# Mutations in a nanobody against the glutaredoxin domain of human thioredoxin reductase 3

The starting design is a 125-residue nanobody (VHH) with no well-defined position on its target, the glutaredoxin domain of human thioredoxin reductase 3. All structures and changes in binding described here come from computation, not from experiment.

Target sequence: RRHLVGLIERSRVVIFSKSYCPHSTRVKELFSSLGVECNVLELDQVDDGARVQEVLSEITNQKTVPNIFVNKVHVGGCDQTFQAYQSGLLQKLLQEDLAYD

Starting design: EVQLVESGGGLVQPGGSLTLSCAASGFISSRNPMAWYRQAPGKKRELVAGIVLRRITVYMDSVKGRFTISRDNAKNSVYLQMNSLRAEDTAVYYCATTLREGSVAYLFDIENALWGQGTLVTVSS

In silico complex, binder last:
Amino acid sequence: RRHLVGLIERSRVVIFSKSYCPHSTRVKELFSSLGVECNVLELDQVDDGARVQEVLSEITNQKTVPNIFVNKVHVGGCDQTFQAYQSGLLQKLLQEDLAYD
Amino acid sequence: EVQLVESGGGLVQPGGSLTLSCAASGFISSRNPMAWYRQAPGKKRELVAGIVLRRITVYMDSVKGRFTISRDNAKNSVYLQMNSLRAEDTAVYYCATTLREGSVAYLFDIENALWGQGTLVTVSS
Repeated sequence: RRHLVGLIERSRVVIFSKSYCPHSTRVKELFSSLGVECNVLELDQVDDGARVQEVLSEITNQKTVPNIFVNKVHVGGCDQTFQAYQSGLLQKLLQEDLAYD
Repeated sequence: EVQLVESGGGLVQPGGSLTLSCAASGFISSRNPMAWYRQAPGKKRELVAGIVLRRITVYMDSVKGRFTISRDNAKNSVYLQMNSLRAEDTAVYYCATTLREGSVAYLFDIENALWGQGTLVTVSS
């Protein structure tokens, strides 16, 4: 749990995914098009992946992957990330550390 | 429990202005997102404006430059200043929030939001 929170807090973008998830690819491509490096954790490829996903659900009320954080802010899954991009919110979150003060 | 109460709707002529208010009862953190949605008859409920993380604002393209969302955390209230109103702005306006303050996901997910009962805005000559 503390490791998970630490990763979110020190990373500009964290994507929790599973290696077989096509939605994760769409999100990674979006960030790549913006020139933004992402920390990706493939939950199907880590020893405690199911526990990590359970903790994410407790923190965010989101049980699904991809599960995306930008500068400590939970953005949501693939659809929510694209909606944030289209509205301009994602770009604001990427440029600021003001998200949590 | 948290309840949202909208007010300020009414009949206004095109080009006119209205200010909508939404007061929250119960515990709402300054970090909880607050948003205004609207729904015209026969239309899908759509996001109008949102304020997240105390001060980050977003607007739909059709209202940019005309509407301003603001928040008074001391009064647990959010406001929507609507200027240069048009007939197509006619709708029931809803205030919405979620109690998860570390997330903006619910700004775009109306199924999990907490809603007020709405206030009618009619723009007509």

Residues are numbered sequentially along each chain, not by an antibody scheme.

Step 1. Once Y106->E is made in the binder's CDR3, the predicted interaction with the target stays about as it is in the starting design. The mutation exchanges a large aromatic side chain for a flexible, negatively charged one. Neither version can be placed reliably on the target, so there are no contacts to compare. The mutation is not kept.

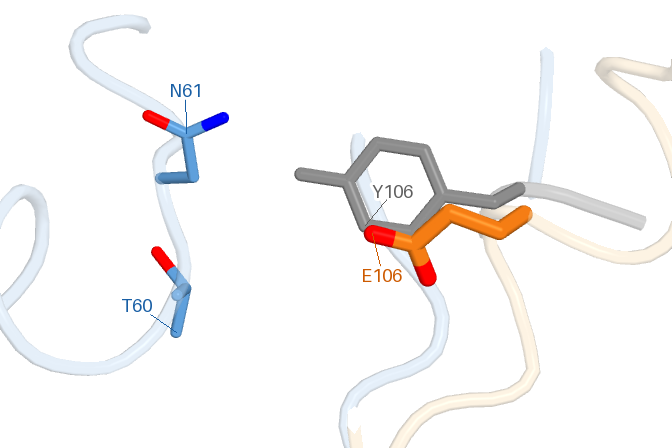
Y106->E with target T60 and N61, showing the old side chain in gray, the new one in orange and the target's residues in blue. These views use one predicted model apiece and draw its polar contacts as dashes; the text follows the consensus of the predictions, so the two can differ.

Step 2. The complex formed by the target and the binder bearing F108->T, also in CDR3, is predicted to be looser than with the starting design. The pose is uncertain both before and after. Threonine offers much less nonpolar surface than phenylalanine, so the loop may lose a group it could bury against the target. F108 stays.

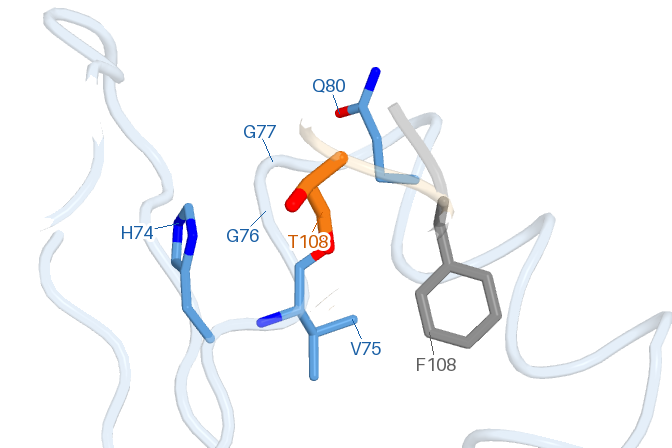
F108->T, with the old binder laid onto the new pose, beside target H74, V75, G76, G77 and Q80.

Step 3. Following A113->N, near the end of CDR3, the binder is expected to bind slightly more tightly. N113 makes no lasting contact with the target, so any effect is presumably indirect, perhaps on the shape of the loop. The mutation is carried forward, and the nanobody now has a pose that can be interpreted. Its CDR3 lies along the target strand running from V73 to G76, with binder V104 hydrogen-bonded backbone to backbone with target H74. Its CDR2 rests on the target helix that carries S87 and K92.

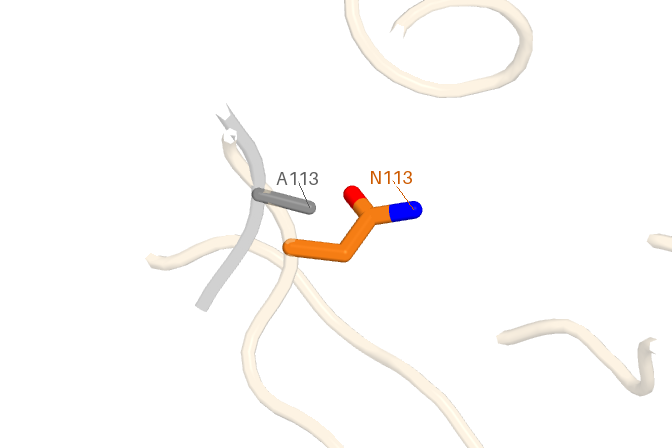
A113->N, with no target residue near enough to be drawn.

Step 4. Once S103->G is made in CDR3, the modelled interaction is weaker than that of the best design so far. S103 lies against target H74 and hydrogen-bonds to its backbone and side chain. Glycine has no hydroxyl and makes the backbone more flexible, and either change could explain why the pose becomes uncertain. The serine is retained.

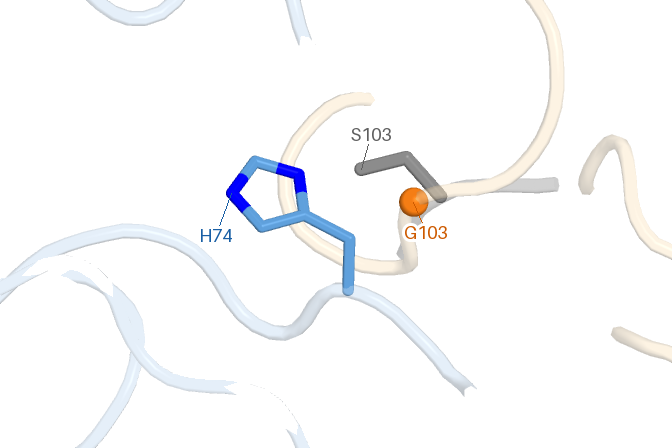
S103->G beside target H74.

Step 5. With V58->H/S103->H, the complex is predicted to be looser than with the best design so far. Beforehand, V58 in CDR2 rests against target S87, and binder S103 is hydrogen-bonded to target H74. Afterwards the binder has no dependable placement. An imidazole ring may be too bulky for the serine's place beside the strand, although this step alone cannot separate the mutations. Neither is kept.

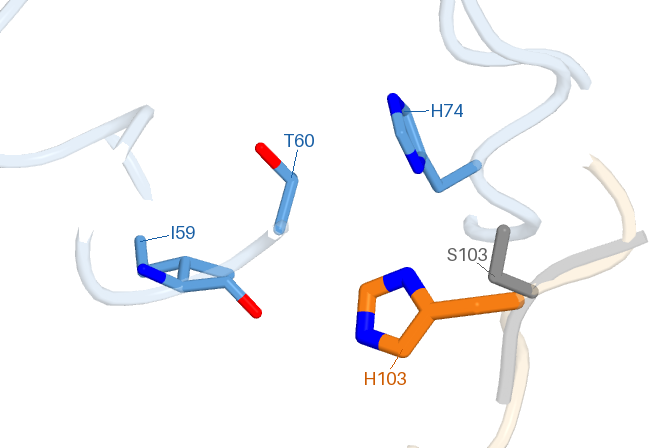
S103->H with target I59, T60 and H74.

Step 6. Following L53->K in CDR2, the binder is expected to bind about as tightly as the best design so far. L53 only grazes target V73 and L93, whereas K53 forms a salt bridge with D101 at the end of the target chain. Binder I56 also gains contact with target E96. These additions bring no net benefit, possibly because an ion pair at a mobile chain end does little more than repay the cost of shedding water. L53 remains.

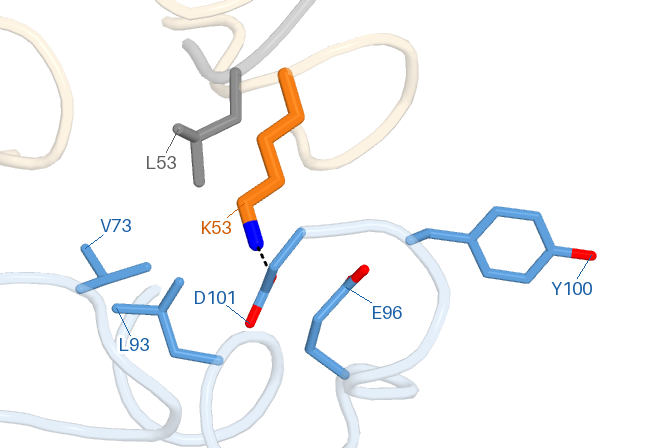
L53->K with target V73, L93, E96, Y100 and D101.

Step 7. Once V58->H/S103->N is made, the predicted strength of the interaction is roughly preserved, although the pose shifts. H58 only brushes target S87, L89 and K92, and N103 does not maintain the serine's contacts with target H74. Binder V104 loses its backbone hydrogen bonding to H74 and its packing against target V73 and L89. In apparent compensation, CDR2 residues V52, L53 and R54 settle against target V73, L98 and D101, respectively. This variant differs from that of step 5 only at position 103, so asparagine is better tolerated there than histidine, at least alongside H58. Neither mutation is adopted.

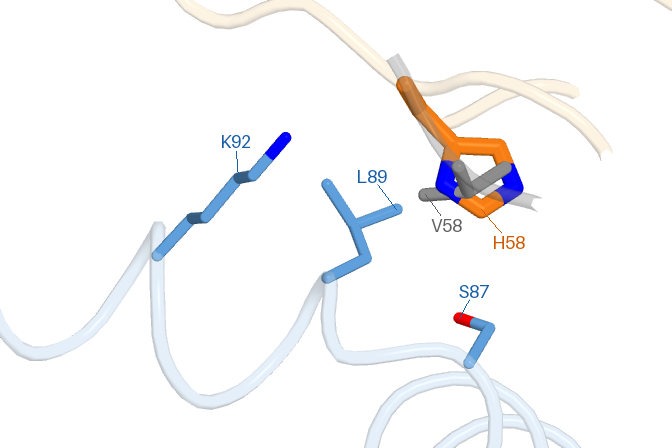
V58->H with target S87, L89 and K92.

Step 8. The complex formed by the binder bearing Y59->Q in CDR2 is computed to be about as tight as with the best design so far. Y59 makes only glancing contact with target S87, and Q59 has no consistent partner. Elsewhere, binder L53 meets target A99, and binder R54 lies against target D101 in a salt bridge. The aromatic ring seems to contribute little, and a salt bridge to D101 again comes without an overall gain. Y59 stays.

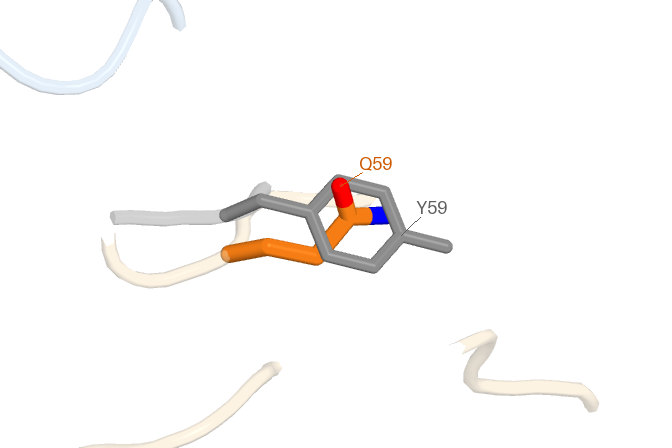
Y59->Q, with no target residue within drawing distance.

Step 9. Following R100->T/Y106->T, both in CDR3, the binder is predicted to bind less tightly. Binder R100 and Y106 hydrogen-bond to the backbone of target I59 and T60, respectively, at the end of a helix. With the threonines, the pose is no longer well defined. Their short, beta-branched side chains may fail to reach the helix or may alter the loop's conformation, but the loss cannot be assigned to either one. Both are dropped.

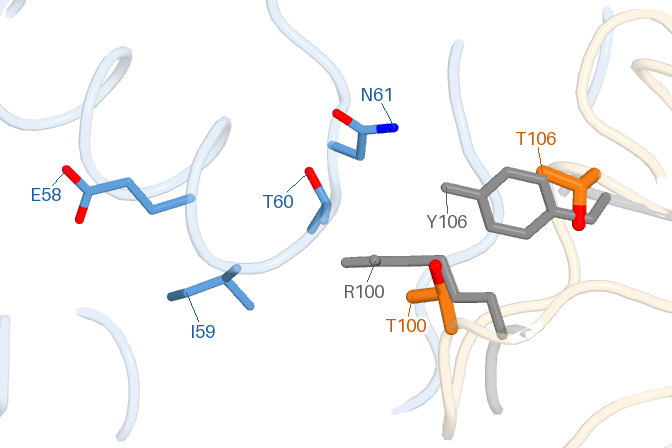
R100->T/Y106->T with target E58, I59, T60 and N61.

Step 10. Once R54->V/S103->Q is made, the modelled interaction is undermined. R54 in CDR2 has no persistent target contact in the best design so far, while S103 is hydrogen-bonded to target H74. The mutant cannot be positioned with confidence. Glutamine, like histidine, may be too large for position 103, where the shorter asparagine is tolerated with a shifted pose. A contribution from R54->V cannot be excluded, and neither mutation is kept.

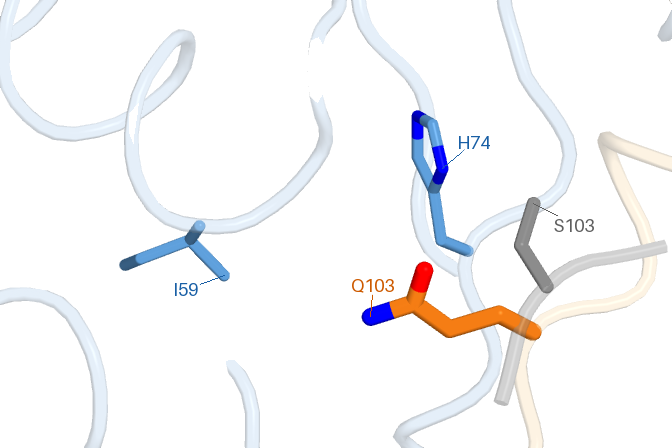
S103->Q with target I59 and H74.

Step 11. The complex with the binder bearing I56->E in CDR2 is predicted to be looser than with the best design so far. I56 leans on target K92, whereas the glutamate variant has no settled pose. A nearby lysine might seem to invite an acidic partner, but much of its side chain is hydrocarbon. Isoleucine probably supplies nonpolar packing that a carboxylate cannot replace, and it is retained.

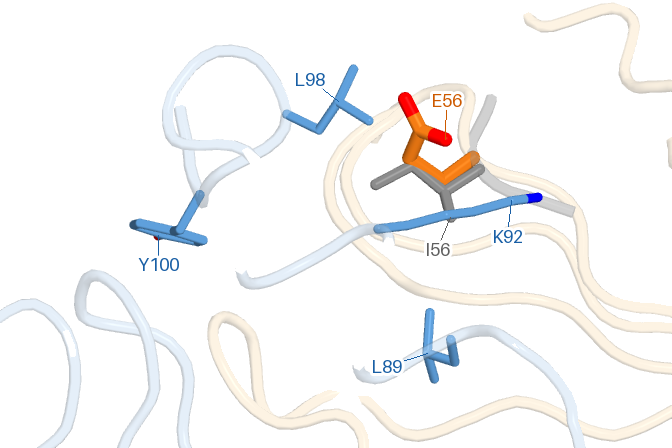
I56->E with target L89, K92, L98 and Y100.

Step 12. Following A105->S/Y106->A in CDR3, the binder is expected to hold the target less tightly. A105 lightly touches target H74, V75, G76 and Q80, and Y106 hydrogen-bonds to the backbone of target T60. The mutations put a hydroxyl beside the strand and remove the neighboring aromatic ring, and the resulting pose is unreliable. Either or both could be responsible, and the pair is discarded.

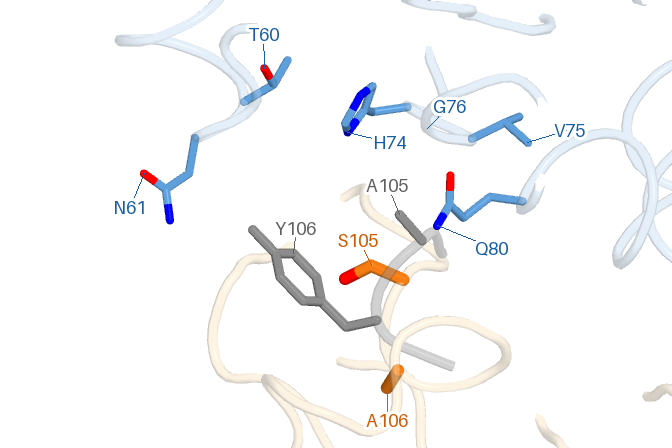
A105->S/Y106->A with target T60, N61, H74, V75, G76 and Q80.

Step 13. Once A105->W is made, the predicted interaction is weakened. The alanine's light contacts with the target strand and Q80 give way to an uncertain pose. Light contact need not mean that there is a cavity to fill: the indole probably does not fit and may push CDR3 away from the strand. A105 stays.

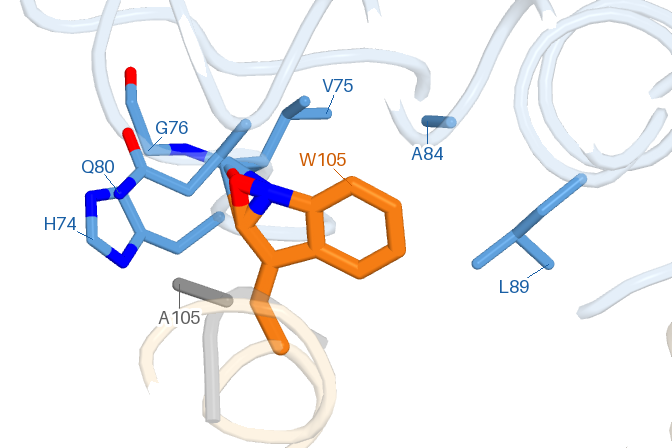
A105->W with target H74, V75, G76, Q80, A84 and L89.

Step 14. The complex formed by the binder bearing R100->L/G102->L in CDR3 is predicted to be far tighter than with the best design so far. L100 gives up the arginine's hydrogen bond to the backbone of target I59 and only skims I59, T60 and N61. Where G102 hardly reaches target H74, L102 pairs with it backbone to backbone. Binder R31 in CDR1 gains a hydrogen bond to the backbone of target Y100, as does binder Y106 to that of target N61, while binder S103 loses its bond to the H74 backbone. Since L102 bonds through its main chain, replacing the flexible glycine may help hold the loop in a shape that pairs with the strand. Neither mutation is tested alone, however, so the gain belongs to the pair. Both are carried forward.

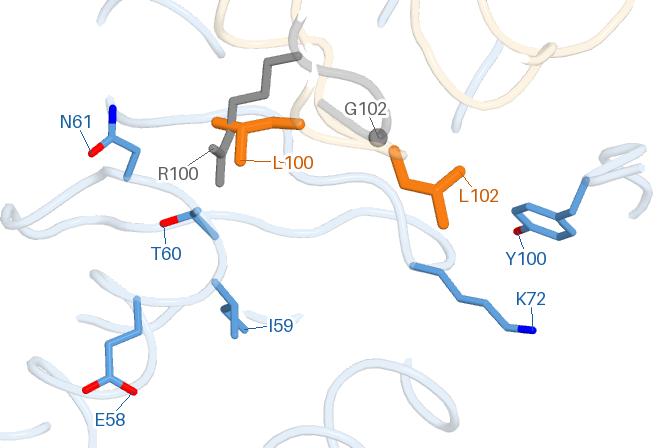
R100->L/G102->L with target E58, I59, T60, N61, K72 and Y100.

Step 15. Following Y106->D, the binder is expected to bind slightly more tightly than the best design so far. Y106 hydrogen-bonds to the backbone of target T60 and N61, whereas D106 has no stable target contact. Meanwhile, binder L100 comes to rest against T60, and binder R54 hydrogen-bonds to the backbone of target D101. Removing the ring may let L100 settle against the helix end, which would make the benefit indirect and specific to this version of the loop. The mutation is kept.

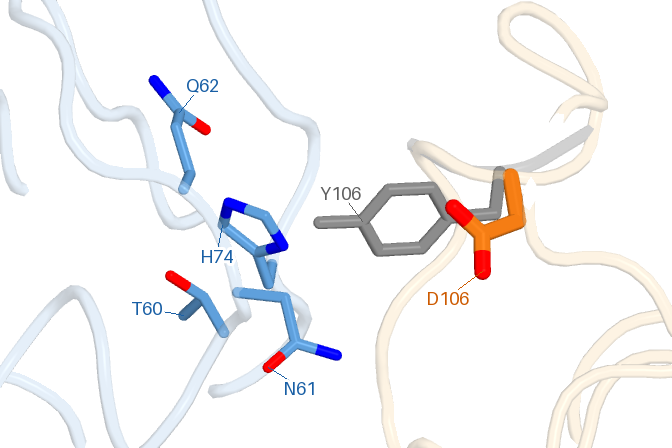
Y106->D with target T60, N61, Q62 and H74.

The best design overall carries R100->L/G102->L/Y106->D/A113->N. It is predicted to bind far better than the starting design, and its interface is modelled with confidence.

Final design: EVQLVESGGGLVQPGGSLTLSCAASGFISSRNPMAWYRQAPGKKRELVAGIVLRRITVYMDSVKGRFTISRDNAKNSVYLQMNSLRAEDTAVYYCATTLLELSVADLFDIENNLWGQGTLVTVSS

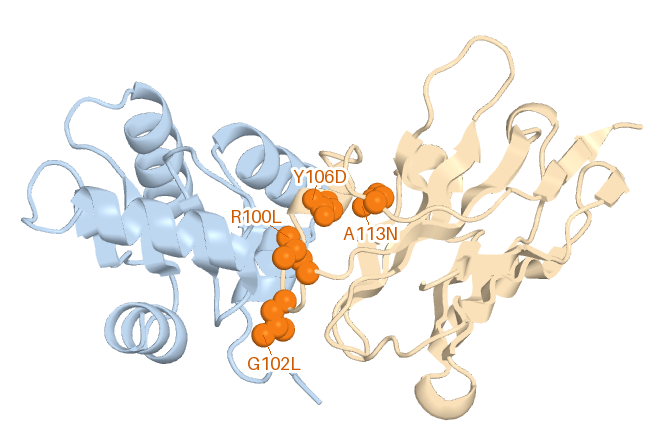
The whole final complex, with the target in pale blue, the binder in pale orange and the side chains that differ from the start as orange spheres.

Against this target, the predictions favor a CDR3 that pairs with the V73 to G76 strand and has nonpolar side chains around that pairing. Binder L102 and V104 make backbone hydrogen bonds with target H74, and between them the small, polar S103 bonds to the H74 side chain. V104 also packs against target V73, V75 and L89, and the aromatic F108 covers target Q80, Q83, A84 and L89. Leucines at binder positions 100 and 102 are favored as a pair, with L100 against target T60. Alanine suits position 105, while D106 and N113 bring slight predicted gains without steady contacts of their own.

CDR2 supplies a second, largely nonpolar surface: L53 lies against target L98 and Y100, I56 against K92 and L98, and V58 against S87 and L89. Around it, the backbone of binder T57 hydrogen-bonds to target K92, and binder R31 and R54 bond to the backbone of target Y100 and D101. The predictions argue against glycine and probably large side chains at binder position 103, tryptophan at 105, threonine at 108 and glutamate at 56. Variants that add a salt bridge to target D101 show no predicted advantage.